Designing an antibody against ArsC2

The target is ArsC2, a bacterial arsenate-mycothiol transferase. The binding site is a surface loop that runs into a strand, and the binder is an antibody Fv.

Target sequence: MKRKVAFVCVHNSCRSQMAEGWAKKLGSDVLEAYSAGTEKYPEVKPLAVQVMEEAGVDMSDHHPKLLSDIPAEVDILITMGCNVECPYVPCQHIEDWGLTDPSGGPIEDYRKTRDIIKEKVEDLIQRVKNNQI

Starting antibody: VH: EVKLEESGGGLVQAGGSMKLSCVASGFTDTQYFTNWVRQSPEKGLEWVAEIIAMYPTVATHYAESVKGRFSISRDDSRSTVYLQMNNLRAEDTGIYYCTRTNPTWYYAMDYWGQGTSVTVSS VL: DIVLTQSPASLAVSPGQRATISCRPSESLSLYAYNYVNWFQQKPGQPPKLLIYATSKLASGVPARFTGSGSGTDFSLNIHPMEEDDIAMYFCQQTFGSTKTFGGGTKLEIK

Folding the sequences together gives this model.
């Protein structure tokens, strides 16, 4: 059946939200996608919403969440770039994508991050479909 | 047969150095975090260091009592994890265990080696 | 660091009776990633052996007479019925992110 995947970054305001958006758009047949942050934050970054909408991904019902707001266990845990501060959510498979946080930079940094995340989500979906994870 | 084997312990003078090895065999999982845990009568069980292999990254963590003195590393081609111990002190004396955790087992230490004894003399 | 306080330090129990060991963290383990305590058995001359993980889950090959429970700041290991083979030291453990701590241990003996 569908694999539960959680995308996690610090604030759940940019990178992990983009990943959830792409996973829901591209992989809803094989993935049940969630995202969360390790720290509280009030809103998804407006530039993140904007660049995702440019790519045809509706983010209007997305909001920052904490780990307590998503399933306690998942099949796949993806951290966006936690370095040594990664949350240890129980899971079958874990990856760290090591992404640069575009926050505070120009909109083009958000577009680059959006596109890198799309490629990584597509690769993840293929690895799931091929029973590689 | 799943097995963790530590080696490299022995007697060493305070201020000296020692390198421990942990060889893993028989494991089929590719995702596991290797830890060193030491045991002494005075302090009981004490976590020392961790090396984490997460695709595509690797991270290391250390107990505060050993930061700057100990270094954990791995050689995947030999299925071996090392603990380099420098500036050894009497309080580093104990039995050093190599142990494994992974995300599937809720990060529990489900496999332990038999331990290697380290004695730091003054 | 989270300090785990085990009680009692030593416990003597007759065969067939119930042994209960307590583990109390210095702060609540109520977050999903932190609300787990593991239990280990250690016999003389041997490494620790995992008994219970994730508070209440039995490790492979561990008899059902071992049960774990608890949450927050109050966790316990229960052994019923007590058998002579259960004479050992017992340790609780928490693994909060990259930090790991063990309780001070409980010596379990036959009365």

Residues are numbered sequentially along each chain. All structures and binding outcomes here are computed, not measured.

The target's loop runs from Val84 to Gln92 and its strand from His93 to Asp96, with Glu73 nearby. At the start, heavy-chain CDR-H1 and CDR-H2 lie mainly against the strand, and CDR-H3 against the loop. Each round mutates the running best, initially this starting design, and is compared with it.

Problem: Heavy-chain Tyr107 in CDR-H3 packs against target Tyr88 and Val89 and hydrogen-bonds to the Val89 backbone. What does Y107D do?

Solution: The calculation strongly disfavors it and finds no reliable pose. A short, charged aspartate probably cannot replace a tyrosine on this largely nonpolar loop.

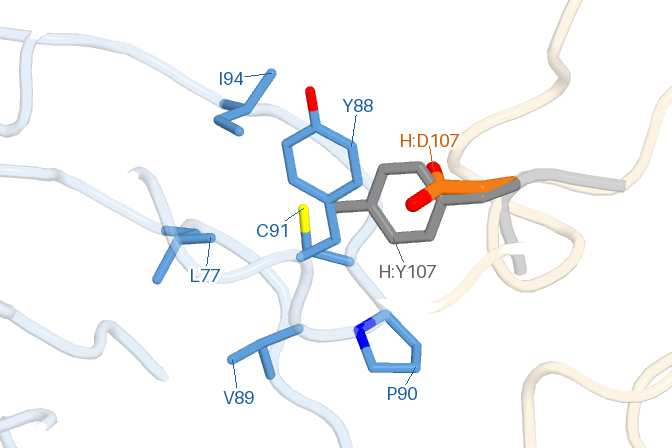
Heavy-chain Y107D overlaid on the earlier pose near target Tyr88 and Val89, with the old side chain gray, the new one orange and target residues blue. These views use one predicted model apiece and draw its polar contacts as dashes; the discussion ignores those that don't recur across predictions.

Problem: Heavy-chain Gln31 in CDR-H1 hydrogen-bonds to target His93 and the Ile94 backbone, and packs against Ile94. How does Q31G fare?

Solution: It is predicted to bind more weakly. Glycine makes no lasting contact, and new light-chain contacts with target Tyr88 apparently do not repay the lost hold on the strand.

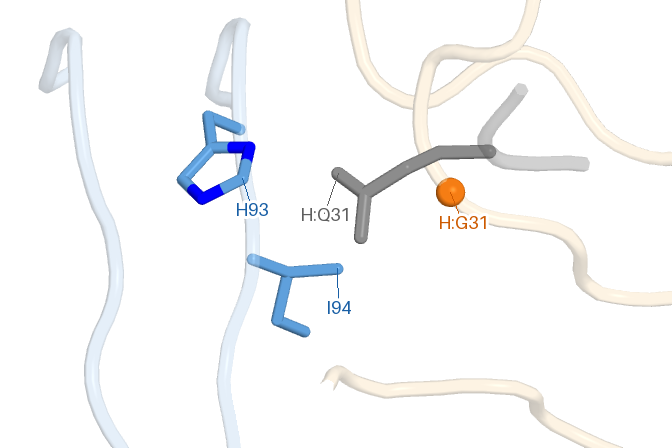
Heavy-chain Q31G beside target His93 and Ile94.

Problem: What if heavy-chain Tyr107, lying against target Tyr88 and Val89, takes a different ring through Y107H?

Solution: Computed binding goes down, with no dependable pose. Histidine is smaller and more polar, and probably cannot match tyrosine's packing and reach.

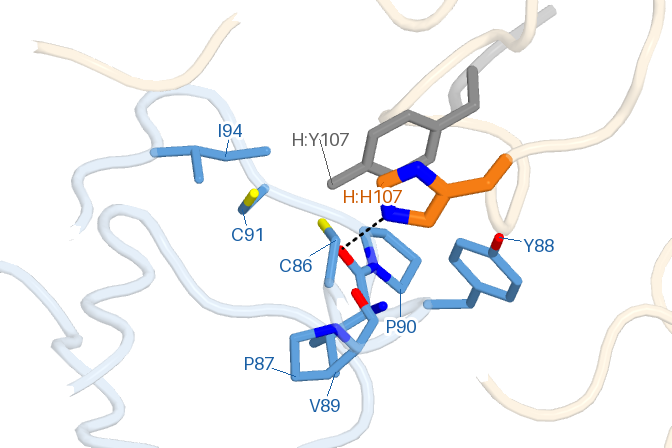
Heavy-chain Y107H near target Tyr88, Val89 and Pro90.

Problem: Heavy-chain Phe33 in CDR-H1 and Met54 in CDR-H2 both rest on target Ile94. What follows from F33W/M54I?

Solution: The pair is expected to enhance affinity greatly and becomes the running best. Trp33 touches target Tyr88 as well as Ile94, while Ile54 spans Tyr88, Ile94, Glu95 and Asp96. The pose shifts: heavy-chain Tyr55 moves its backbone hydrogen bond from target Asp96 to Ile94, and heavy-chain Gln31 lets go of Ile94. The larger ring and branched side chain plausibly fill the space between loop and strand better, though neither mutation can be credited alone.

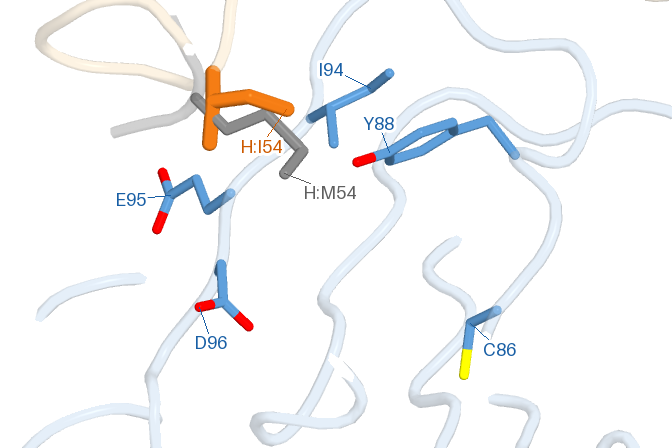
Heavy-chain M54I among target Tyr88, Ile94, Glu95 and Asp96.

Problem: In this new pose, light-chain Tyr36 in CDR-L1 packs on target Pro87 and hydrogen-bonds to the Tyr88 backbone. What is the effect of Y36F?

Solution: The variant is predicted to bind much more weakly. The pose moves and Phe36 has no stable contact, suggesting that the hydroxyl holds the ring against the loop.

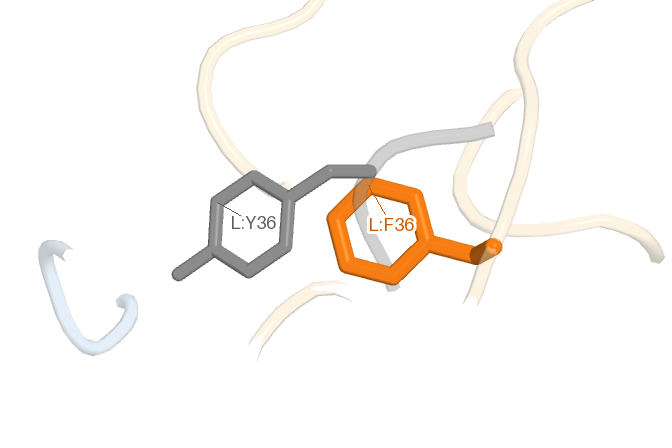
Light-chain Y36F, with the earlier binder overlaid on the new pose and no target residue close enough to draw.

Problem: Heavy-chain Ile54 touches target Tyr88, Ile94, Glu95 and Asp96. How does I54P compare?

Solution: It is heavily disfavored by the calculation, and no convincing pose emerges. Proline offers less reach and constrains the backbone, which may distort CDR-H2 where it meets the strand.

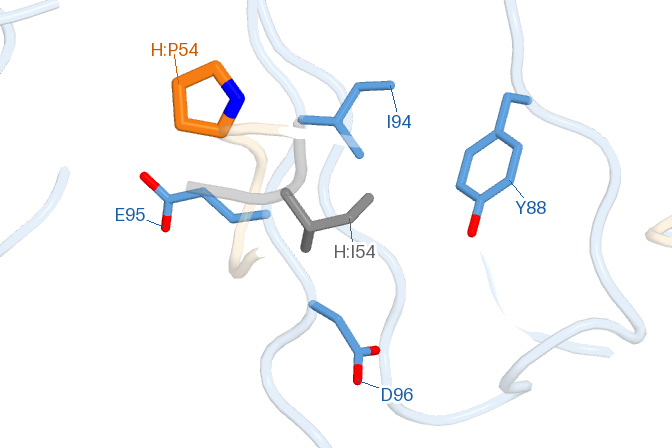
Heavy-chain I54P overlaid on the earlier pose near target Tyr88 and Ile94 to Asp96.

Problem: Heavy-chain Tyr106 in CDR-H3 packs against target Pro90. What happens with Y106F?

Solution: Computed binding drops sharply. Phe106 still meets Pro90, so the local contact does not explain the result. Elsewhere, heavy-chain Tyr107 loses a hydrogen bond to the target Cys91 backbone and light-chain Tyr36 leaves Pro87, hinting at an indirect effect.

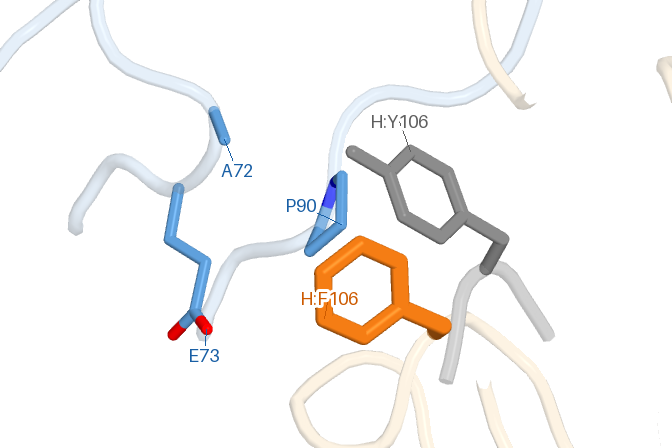
Heavy-chain Y106F near target Glu73 and Pro90.

Problem: Heavy-chain Thr104 in CDR-H3 only grazes target Glu73 and Pro90, while Tyr107 covers Tyr88 to Pro90 and bonds to the backbone of Val89 and Cys91. What comes of T104D/Y107M?

Solution: A large reduction in affinity is expected, and the pose is uncertain. Aspartate may repel Glu73, and methionine lacks tyrosine's ring and hydroxyl, but the effects cannot be separated.

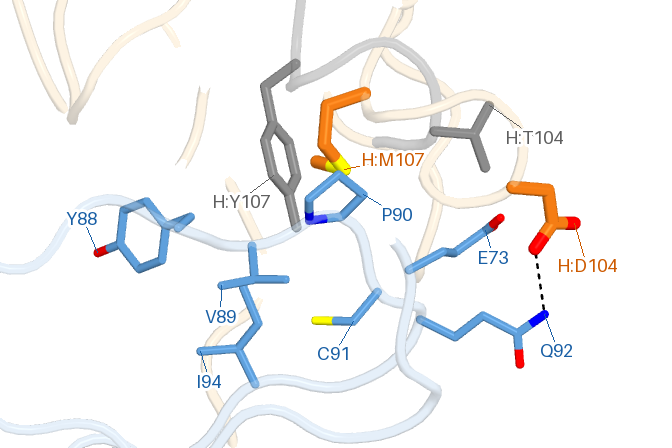
Heavy-chain T104D/Y107M near target Glu73 and Tyr88 to Cys91.

Problem: Heavy-chain Tyr107 both packs on the target loop and hydrogen-bonds to its backbone. Where does Y107F leave the design?

Solution: Predicted binding is weaker. Phe107 still covers target Tyr88, Val89 and Pro90, but the hydrogen bonds vanish, the pose shifts and light-chain Tyr36 loses its hold. The hydroxyl seems to fix the loop's placement in a way the ring alone cannot.

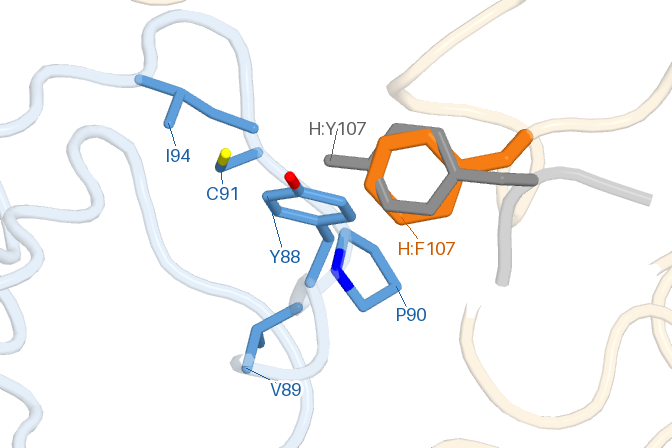
Heavy-chain Y107F against target Tyr88 to Cys91.

Problem: Heavy-chain Thr104 brushes target Glu73 and Pro90, and its neighbor Trp105 has no persistent target contact. How does T104S/W105L turn out?

Solution: The calculation disfavors the pair by a wide margin. Ser104 makes a backbone hydrogen bond with target Cys91, and Leu105 stays out of contact. The pose shifts and heavy-chain Ile52 and Tyr55 lose contacts, perhaps because CDR-H3 changes shape. This round alone cannot say which mutation is responsible.

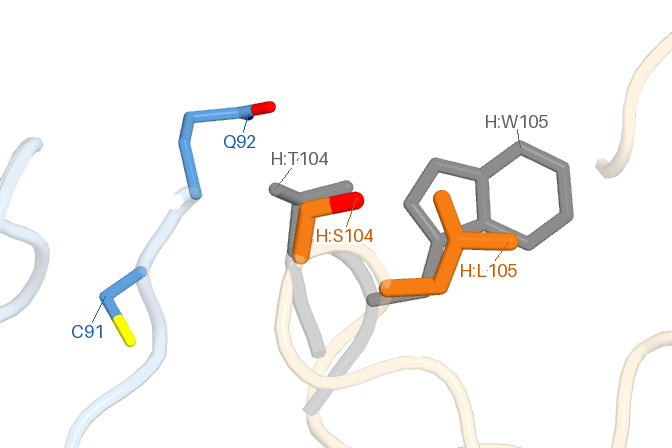
Heavy-chain T104S/W105L near target Cys91 and Gln92, with the earlier binder overlaid on the new pose.

Problem: Light-chain Ser98 in CDR-L3 sits against target Val84. What does S98M bring?

Solution: Computed binding falls steeply. Met98 only skims target Glu85 and Tyr88, and in the shifted pose heavy-chain Tyr107 loses Pro90 and Cys91. The longer side chain probably does not fit where serine does.

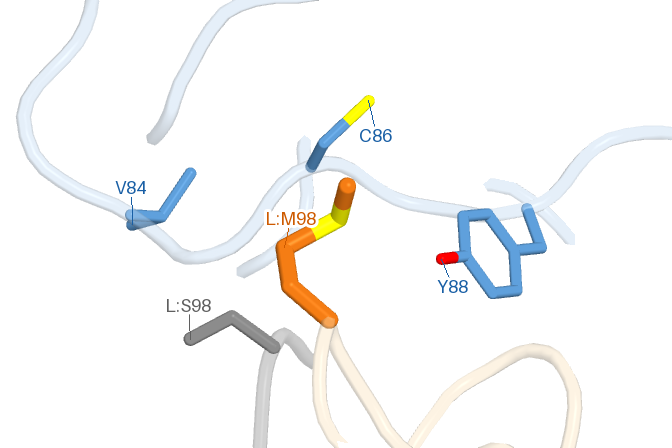
Light-chain S98M near target Val84, Cys86 and Tyr88.

Problem: Heavy-chain Thr104 lies just within reach of target Glu73 and Pro90. What does T104S do by itself?

Solution: It is predicted to bind more tightly and joins F33W/M54I in the running best. Ser104 hydrogen-bonds to Glu73, perhaps because its hydroxyl turns more freely without threonine's methyl group. This points to W105L, alone or in combination, as the source of the earlier pair's loss.

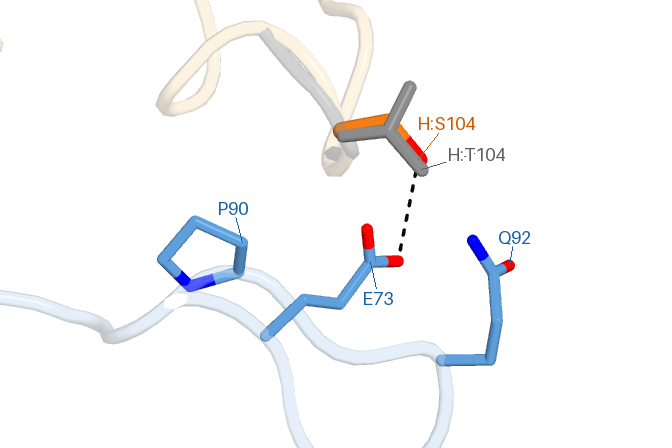
Heavy-chain T104S near target Glu73, Pro90 and Gln92.

Problem: Heavy-chain Asp29 in CDR-H1 makes no regular target contact, and Ile52 in CDR-H2 packs on target Tyr88. What is the result of D29F/I52Q?

Solution: The pair is strongly disfavored by the calculation, leaving no trustworthy pose. Polar glutamine may be a poor partner for the Tyr88 ring, or phenylalanine may disturb CDR-H1; neither is tested alone.

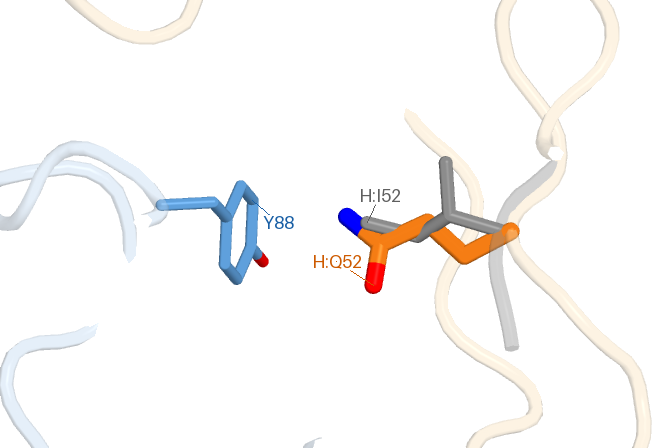
Heavy-chain I52Q overlaid on the earlier pose beside target Tyr88.

Problem: Light-chain Tyr32 in CDR-L1 packs against target Pro87 and against Leu67 in a neighboring helix. How does Y32F fare?

Solution: It is expected to reduce affinity greatly. Phe32 keeps no firm contact, the pose moves, and heavy-chain Ser104 loses target Glu73. Tyr32 shows no hydrogen bond to the target, so the contacts leave the hydroxyl's role unexplained.

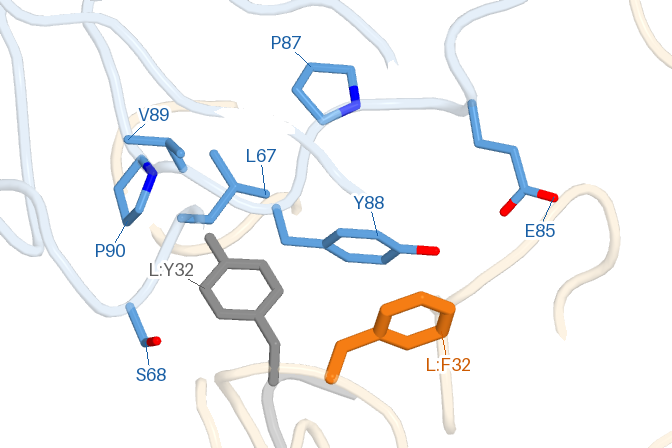
Light-chain Y32F near target Leu67, Ser68 and Pro87.

Problem: With Ser104 in place, heavy-chain Tyr107 still packs on the target loop and bonds to the backbone of Val89 and Cys91. What does Y107F do in this setting?

Solution: Computed binding goes far down. The ring again keeps its packing and loses its hydrogen bonds. Other CDR-H3 residues gain bonds to target Cys91 and Glu73, but Ser104 releases Glu73 and light-chain Tyr32 loses its contacts. The hydroxyl appears to organize more than its immediate surroundings.

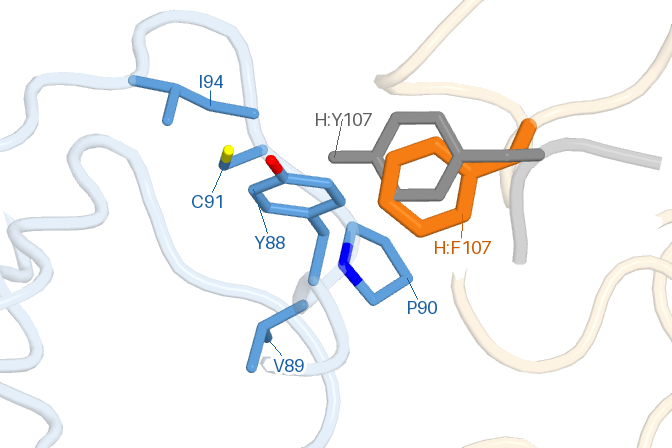
Heavy-chain Y107F beside target Tyr88, Val89, Pro90 and Cys91.

Problem: Light-chain Tyr32 rests on target Leu67 and Pro87, while Lys57 in CDR-L2 has no sustained target contact. What follows from Y32F/K57R?

Solution: The pair is predicted to bind far more weakly. Arg57 forms a salt bridge with target Glu73, but Phe32 again loses contact, the pose shifts, and heavy-chain Ser104 no longer bonds to Glu73. Y32F alone gives a large predicted loss too, so the salt bridge apparently cannot make up for it.

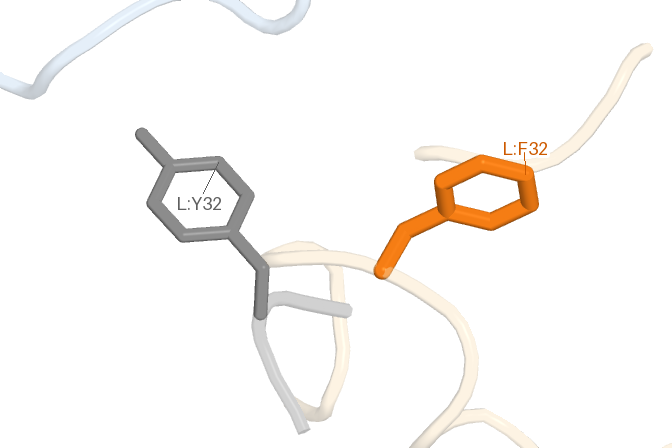
Light-chain Y32F, with the earlier binder overlaid on the new pose and no target residue near enough to show.

The best design overall carries heavy-chain F33W/M54I/T104S and the original light chain. Its modelled interface is confident, and it is predicted to bind much more tightly than the start.

Final antibody: VH: EVKLEESGGGLVQAGGSMKLSCVASGFTDTQYWTNWVRQSPEKGLEWVAEIIAIYPTVATHYAESVKGRFSISRDDSRSTVYLQMNNLRAEDTGIYYCTRTNPSWYYAMDYWGQGTSVTVSS VL: DIVLTQSPASLAVSPGQRATISCRPSESLSLYAYNYVNWFQQKPGQPPKLLIYATSKLASGVPARFTGSGSGTDFSLNIHPMEEDDIAMYFCQQTFGSTKTFGGGTKLEIK

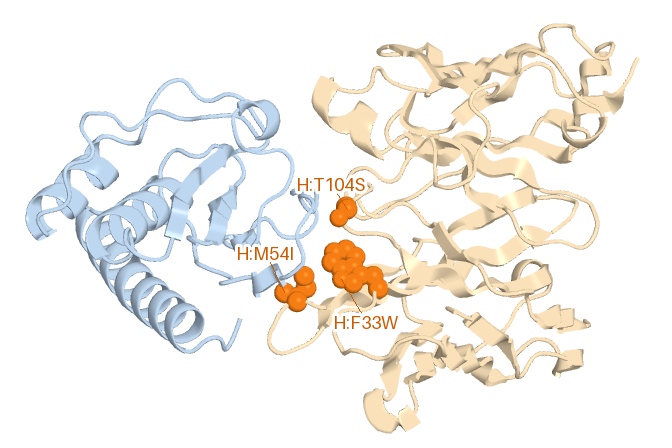
The whole final complex, with the target pale blue, the binder pale orange and the side chains that differ from the start as orange spheres.

What does this target want from a binder? The predictions favor hydrophobic packing around target Tyr88 and Ile94, supplied by heavy-chain Trp33, Ile52 and Ile54, with Tyr55 bonding backbone to backbone along the strand. On the target loop, they favor tyrosines at heavy-chain 107 and light-chain 36, whose rings pack while their hydroxyls reach the backbone. They also favor tyrosine at heavy-chain 106, against target Pro90, and at light-chain 32, against Leu67 and Pro87, where light-chain Phe96 packs too. Small serines suit heavy-chain 104, facing target Glu73, and light-chain 98, facing Val84.

The predictions argue against phenylalanine at any of the tested tyrosines, aspartate or histidine at heavy-chain 107, proline at heavy-chain 54, methionine at light-chain 98 and, in the starting pose, glycine at heavy-chain 31. They also suggest caution with residues that make no steady contact, such as heavy-chain Trp105, which may support those that do.